Scientist: This site on lactoylglutathione lyase from Chloroflexota mixes hydrophobic patches with carboxylates, histidines and basic side chains. How does a minibinder cover it without stranding polar groups away from water?

The target is: MPRLDHVAIVVEDLEAALPFFRDLLGLPLDRVADVPEEEVRVAFFPMGGGEIELVQPTTSDSGVARFLARRGPGLHHICVEVEDLEATLRRLQAAGVQLIHEAPLIGRDGTRYAFIHPKSAFGVLVELYERPRVKEPVVPGEG

The starting binder is: MKRRSRRLTSNGRPTTLERLIDQLWEVHGTGSPDDEAVIREKFNRLMDAIFIEPDPPEIRELLGL

Folding the sequences together gives this model.
């Protein structure tokens, strides 16, 4: 059974959005962090297995800022864990779904993953990653 | 290897944007002090090519595909 790993919602002003999500919806805020490489500030809300992320651009001239300027605040991407990535990709390709790449990539953590282009997913970038099997990656430290 | 911003997930996994950043470092990182600015620019180009002006060939080039 596929599982939702996280969703990311772009917002204009994180301080303005936090009262709605944290106080009115009662969602558990874990932390707020700056991510200079992406030029964003992110709030993380763990949801018992996955998480909701609120993403605010911190500059006016970044890719995330341009997304916000063009489309307004809203859903940016979702990430879904799947049991069998190759079988999932075969079904998607047979149905004519546009993938960003034809074969799975392997991250530094050994995770197999792929992306669906937003044009085939109602404007939403979709990441798929394969559920780790019984074998876990060796972690030689925090690096 | 390359220096990167802190990982941001509470469960120890990269978010989607962190994973794209990691891939850009794998493809374009040189170990130079200039790498952070280069990766930031390429990430911004990647976001535009995905969401604003869709450009599959540029996406593949940026990701090293």
């Amino acid at each position: 059974m596929p599982r939702l790993d996280h969703v990311a919602i772009v917002v204009e002003d994180l301080e303005a959005a936090l009262p709605f999500f944290r106080d009115l919806l009662g969602l558990p805020l874990d932390r707020v962090a700056d991510v200079p490489e992406e030029e964003v500030r992110v709030a993380f809300f763990p949801m018992g297995g996955g998480e909701i992320e609120l993403v605010q651009p911190t500059t006016s001239d970044s890719g995330v800022a341009r997304f916000l300027a063009r489309r307004g605040p809203g859903l940016h991407h979702i990430c879904v864990e799947v049991e069998d990535l190759e079988a999932t990709l075969r079904r998607l390709q047979a149905a004519g779904v546009q993938l960003i790449h034809e074969a799975p990539l392997i991250g530094r953590d050994g995770t197999r993953y792929a992306f669906i282009h937003p044009k085939s997913a109602f404007g939403v970038l979709v990441e798929l990653y394969e559920r780790p099997r019984v074998k876990e990656p060796v972690v030689p430290g925090e690096g | 290897m390359k220096r990167r911003s802190r990982r941001l997930t509470s469960n120890g996994r990269p978010t989607t944007l962190e994973r794209l950043i990691d891939q850009l470092w794998e493809v374009h990182g040189t170990g130079s002090p200039d790498d952070e600015a280069v990766i930031r620019e390429k990430f911004n180009r990647l976001m535009d090519a995905i969401f604003i002006e869709p450009d599959p060939p540029e996406i593949r080039e940026l990701l090293g595909l």

Colleague: We can compare substitutions. Every structure and binding outcome here is computed, not measured.

Scientist: The binder's Gln23, in helix 1, hydrogen-bonds to target Tyr113. What does Gln23→Arg do?

Colleague: Predicted affinity rises, making this the running best. Arginine loses that hydrogen bond and only grazes target Leu105 and Tyr113, so the contacts don't explain the gain.

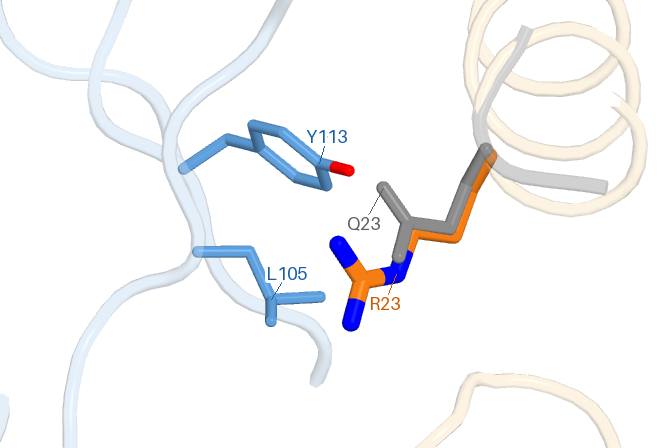
Gln23→Arg beside target Leu105 and Tyr113, with the old side chain gray, the new one orange and target residues blue. In every panel, a dashed line is a polar contact in that particular model; the text counts only contacts that most of the models share.

Scientist: Binder loop residue Arg7 lies against target Val35 and Phe44 and forms a salt bridge with Glu38. What about Arg7→Trp?

Colleague: Predicted binding is essentially unchanged, so the substitution isn't kept. Tryptophan spreads across the target's valine-rich patch and hydrogen-bonds to Glu53, but binder Thr9 and Asn11 lose their bonds to target Asp5. Gains and losses may cancel.

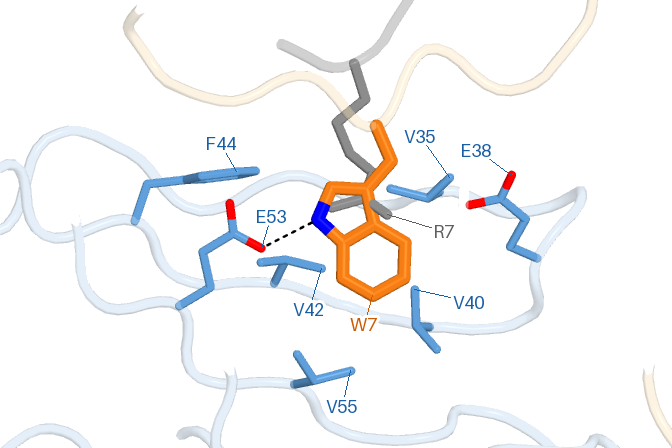
Arg7→Trp among target Val35, Val40, Val42, Phe44, Glu53 and Val55.

Scientist: In helix 2, binder Phe43 rests against target Glu38. And Phe43→Glu?

Colleague: That design is predicted to bind far worse. No reliable bound arrangement emerges, so I can only infer that swapping a large ring for a carboxylate near Glu38 costs packing and adds repulsion.

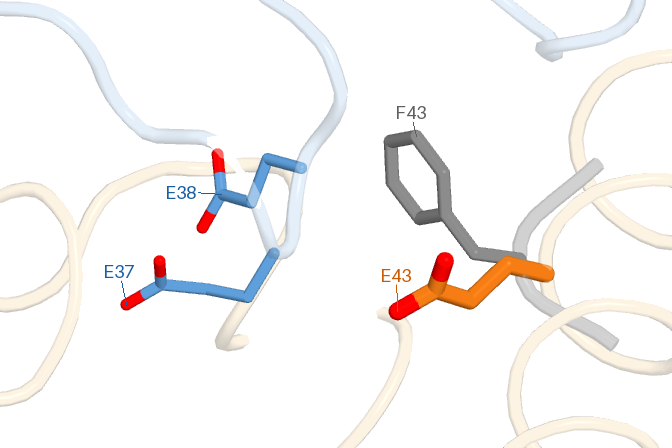
Phe43→Glu with target Glu37 and Glu38.

Scientist: Phe51, on the same helix, nestles among target Phe67, His76, Pro118 and Leu125. How does Phe51→Gln fare?

Colleague: It comes out behind in the prediction. Glutamine retains Phe67 and His76 and adds a backbone hydrogen bond to target Arg71, but loses Pro118 and Leu125. A polar amide probably fills this largely hydrophobic pocket poorly.

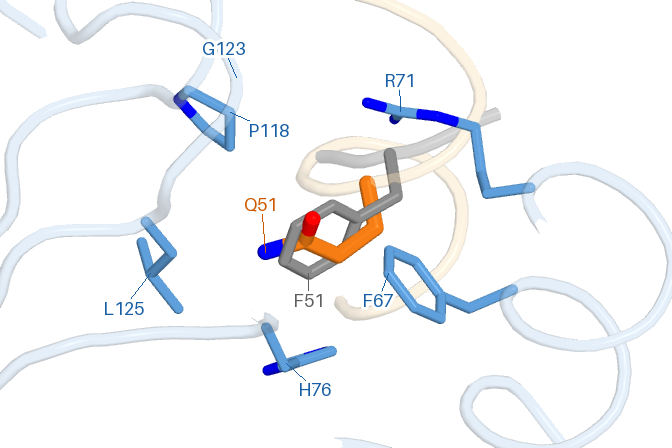
Phe51→Gln amid target Phe67, Arg71, His76, Pro118 and Leu125.

Scientist: Nearby, binder Ala49 just brushes target His117. What happens with Ala49→Ile?

Colleague: Predicted affinity is lower. Isoleucine finds no lasting target contact. Its branched side chain may suit the helix less well than alanine, though the contacts don't settle that.

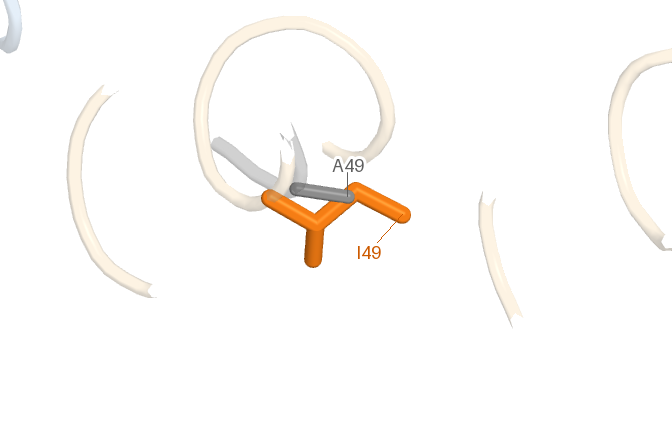
Ala49→Ile, with no target residue close enough to draw.

Scientist: Binder Pro56, in helix 3, has no consistent partner on the target. What of Pro56→Met?

Colleague: Predicted binding is improved, and Met56 joins Arg23 in the running best. Methionine reaches target Gln98, Ile100 and His117, so its long, flexible side chain plausibly adds packing where proline offers none.

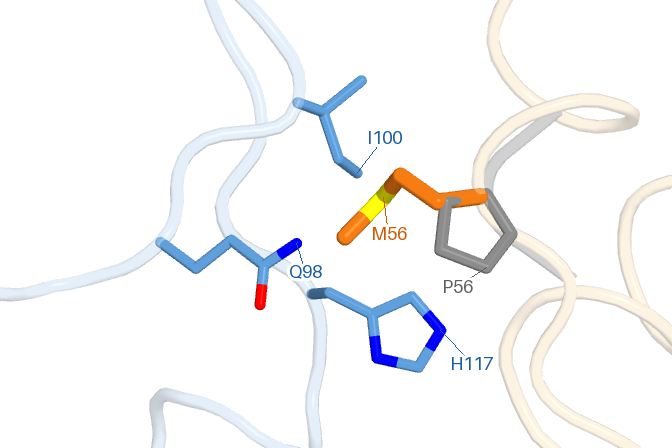
Pro56→Met near target Gln98, Ile100 and His117.

Scientist: Back in helix 1, binder Arg19 forms salt bridges with target Asp109 and Glu127 and touches Thr111 and Tyr113. How about Arg19→Lys?

Colleague: Predicted affinity falls. Lysine lies against target Tyr113 and Phe115 but makes neither salt bridge. Charge alone seems insufficient: arginine's broad guanidinium can span two carboxylates more readily than a single amine.

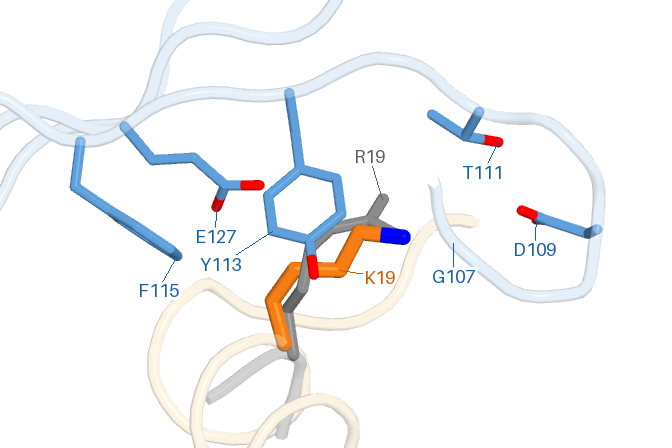
Arg19→Lys with target Asp109, Thr111, Tyr113, Phe115 and Glu127.

Scientist: Ile21, on that helix, contacts target Glu37 and Glu38. What follows from Ile21→Arg?

Colleague: The prediction is about level, and isoleucine stays. Arginine still touches Glu37 and forms a salt bridge with Glu38, but binder Trp25 loses its hydrogen bond to Glu37, perhaps an even trade.

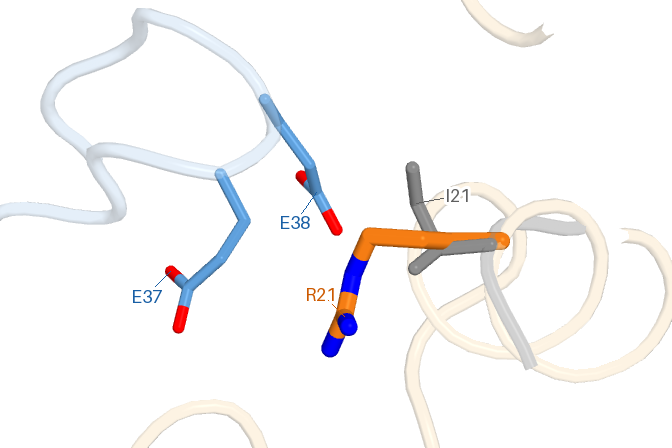
Ile21→Arg beside target Glu37 and Glu38.

Scientist: Binder Glu18, also in helix 1, makes a backbone hydrogen bond to target Glu38. And Glu18→Thr?

Colleague: Predicted affinity hardly moves, so the running best stands. Threonine keeps that bond and adds another to Glu38, while binder Thr9 and Arg13 lose some packing. The new bond may do little more than replace one to water.

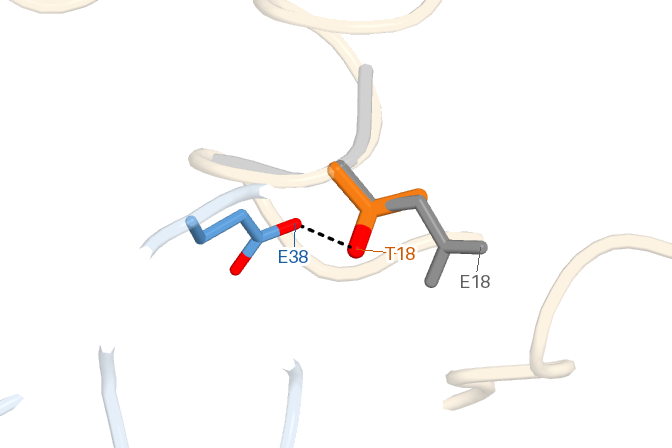
Glu18→Thr next to target Glu38.

Scientist: In helix 3, binder Ile59 leans on target Ile100. What does Ile59→His give?

Colleague: Reduced binding, by the prediction. Histidine still touches Ile100, but binder Met56 loses both Ile100 and His117. The polar ring may disturb neighbouring packing, outweighing a new salt bridge from binder Arg60 to target Glu102.

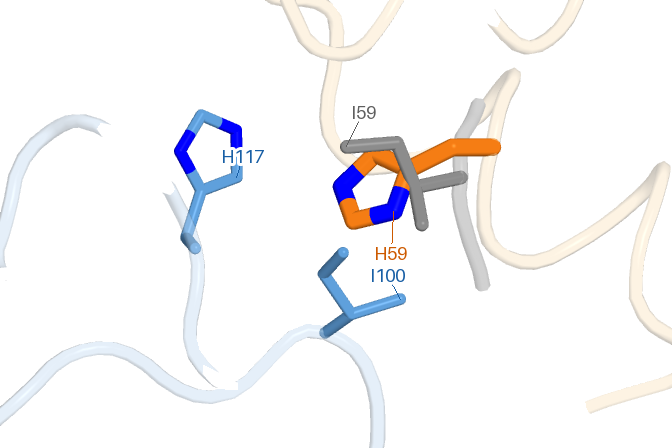
Ile59→His with target Ile100 and His117.

Scientist: Return to binder Phe51, in its pocket of target Phe67, His76, Pro118 and Leu125. What about Phe51→Val?

Colleague: Predicted affinity is far lower. Like glutamine, valine reaches Phe67 and His76 but misses Pro118 and Leu125. That suggests the pocket needs size and reach as well as hydrophobicity.

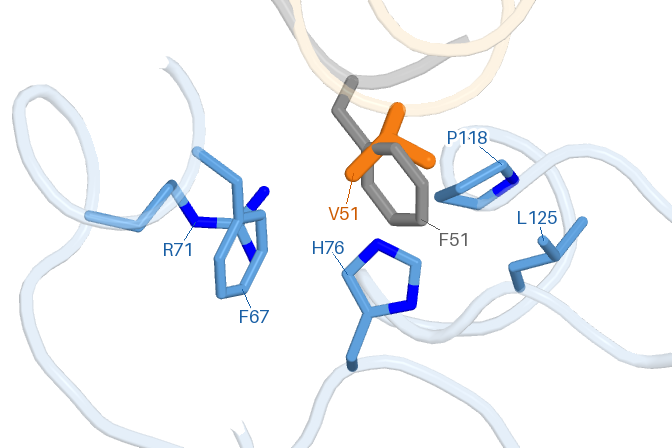
Phe51→Val amid target Phe67, His76, Pro118 and Leu125.

Scientist: In the running best, binder Arg7 touches target Ala33, Val35 and Phe44 and hydrogen-bonds to the Asp34 backbone. How does Arg7→Leu compare?

Colleague: It comes out ahead in the prediction and is carried forward. Leucine settles against target Val35, Glu38 and Val42. Binder Ser10 gains contacts with target Asp30 and Pro46, although binder Asn11 loses hydrogen bonds. A compact aliphatic group may fit this patch, and the surrounding loop, better than arginine or tryptophan.

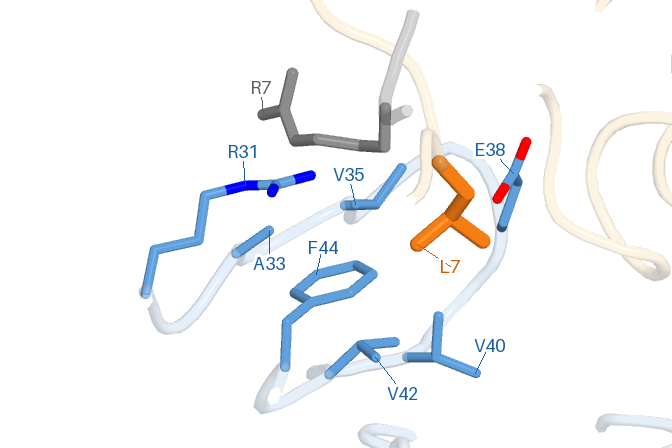
Arg7→Leu near target Ala33, Val35, Glu38, Val42 and Phe44.

Scientist: Binder Thr16, in helix 1, hydrogen-bonds to target His6 and Glu127 and sits against His77. And Thr16→Tyr?

Colleague: Predicted affinity falls steeply. Tyrosine touches target His76 and His77, but the bonds to His6 and Glu127 vanish. The bulky ring probably carries its hydroxyl too far out for this polar network.

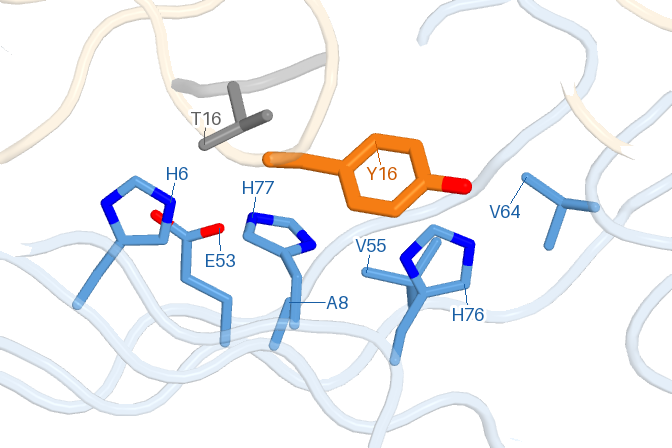
Thr16→Tyr with target His6, His76 and His77.

Scientist: Binder loop residue Arg13 lies against target Tyr129 and hydrogen-bonds to it. What comes of Arg13→Leu?

Colleague: The design is predicted to bind much worse. Leucine holds no stable contact, the binder shifts, and its Ser10 and Thr16 lose hydrogen bonds to target Asp30 and His6, respectively. Arg13 may help position the whole loop.

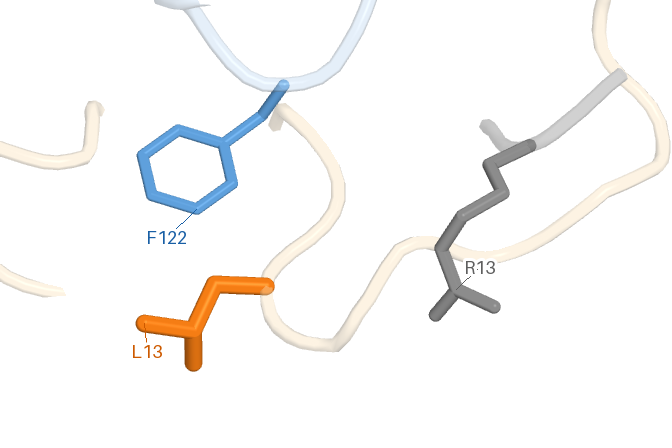
Arg13→Leu with target Phe122, the old binder laid onto the new pose.

Scientist: Between helices 2 and 3, binder Pro54 contacts target His117 and Lys119. How does Pro54→Asp do?

Colleague: Predicted affinity is higher, and this becomes the running best. Aspartate hydrogen-bonds to His117 and forms a salt bridge with Lys119. That polar pairing apparently outweighs some packing lost by binder Met56 and Ile59.

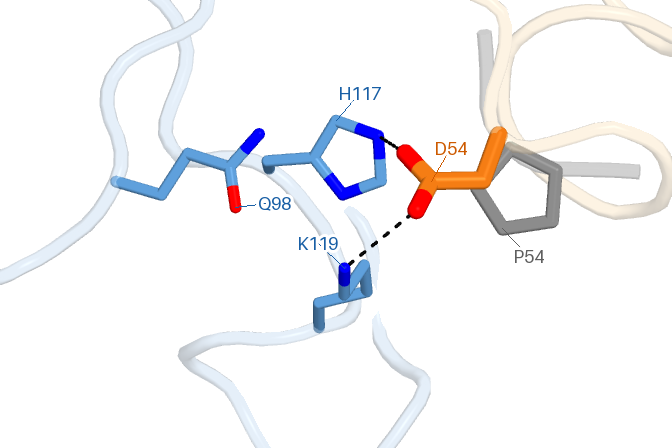
Pro54→Asp beside target Gln98, His117 and Lys119.

Scientist: Binder Leu7 now touches target Val35, Glu38, Val40 and Val42. What about Leu7→Phe?

Colleague: Predicted binding is reduced. Phenylalanine lies along target Ala33, Asp34 and Val35 instead, and binder Arg6 loses its salt bridge to target Glu38. Since tryptophan can reach Val40 and Val42, the difficulty is likely shape more than size alone.

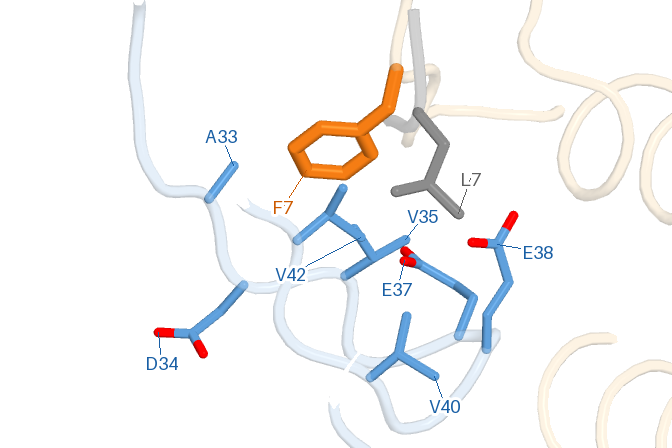
Leu7→Phe near target Ala33, Asp34, Val35, Glu38, Val40 and Val42.

Scientist: Which design is best overall?

Colleague: The one combining Gln23→Arg, Pro56→Met, Arg7→Leu and Pro54→Asp. It is predicted to bind far better than the start, with a confidently modelled interface.

Its sequence is: MKRRSRLLTSNGRPTTLERLIDRLWEVHGTGSPDDEAVIREKFNRLMDAIFIEDDMPEIRELLGL

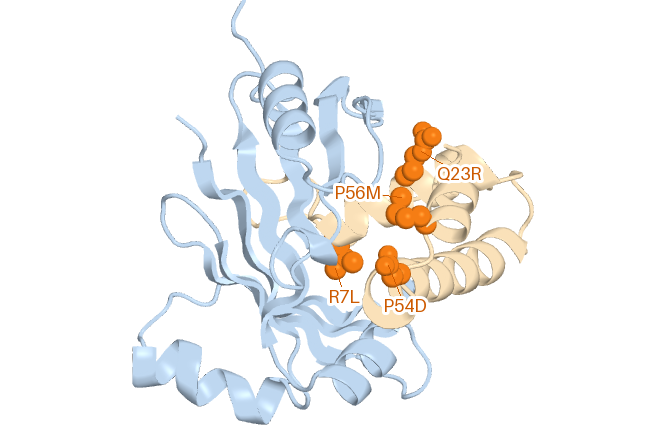
The whole final complex, target pale blue and binder pale orange, with side chains that differ from the start as orange spheres.

Scientist: So what does this target want from a binder?

Colleague: The predictions favor precise polar anchors: a small hydroxyl at binder Thr16 for target His6 and Glu127, arginine at 13 for Tyr129, arginine at 19 for Asp109 and Glu127, and aspartate at 54 for His117 and Lys119. For packing, they favor the binder's aromatic Phe43 and Phe51, Leu7 on the valine patch, and Met56 against target Ile100. Binder Arg23 is preferred too, for unclear reasons.

They disfavor smaller side chains at binder position 51, an acid at 43, a bulky ring at 16 and leucine at 13. Lys19, Phe7, Ile49 and His59 also lower predicted affinity, while extra polar contacts to target Glu38 from positions 18 or 21 bring no clear gain. Judge each new contact alongside whatever its neighbours lose.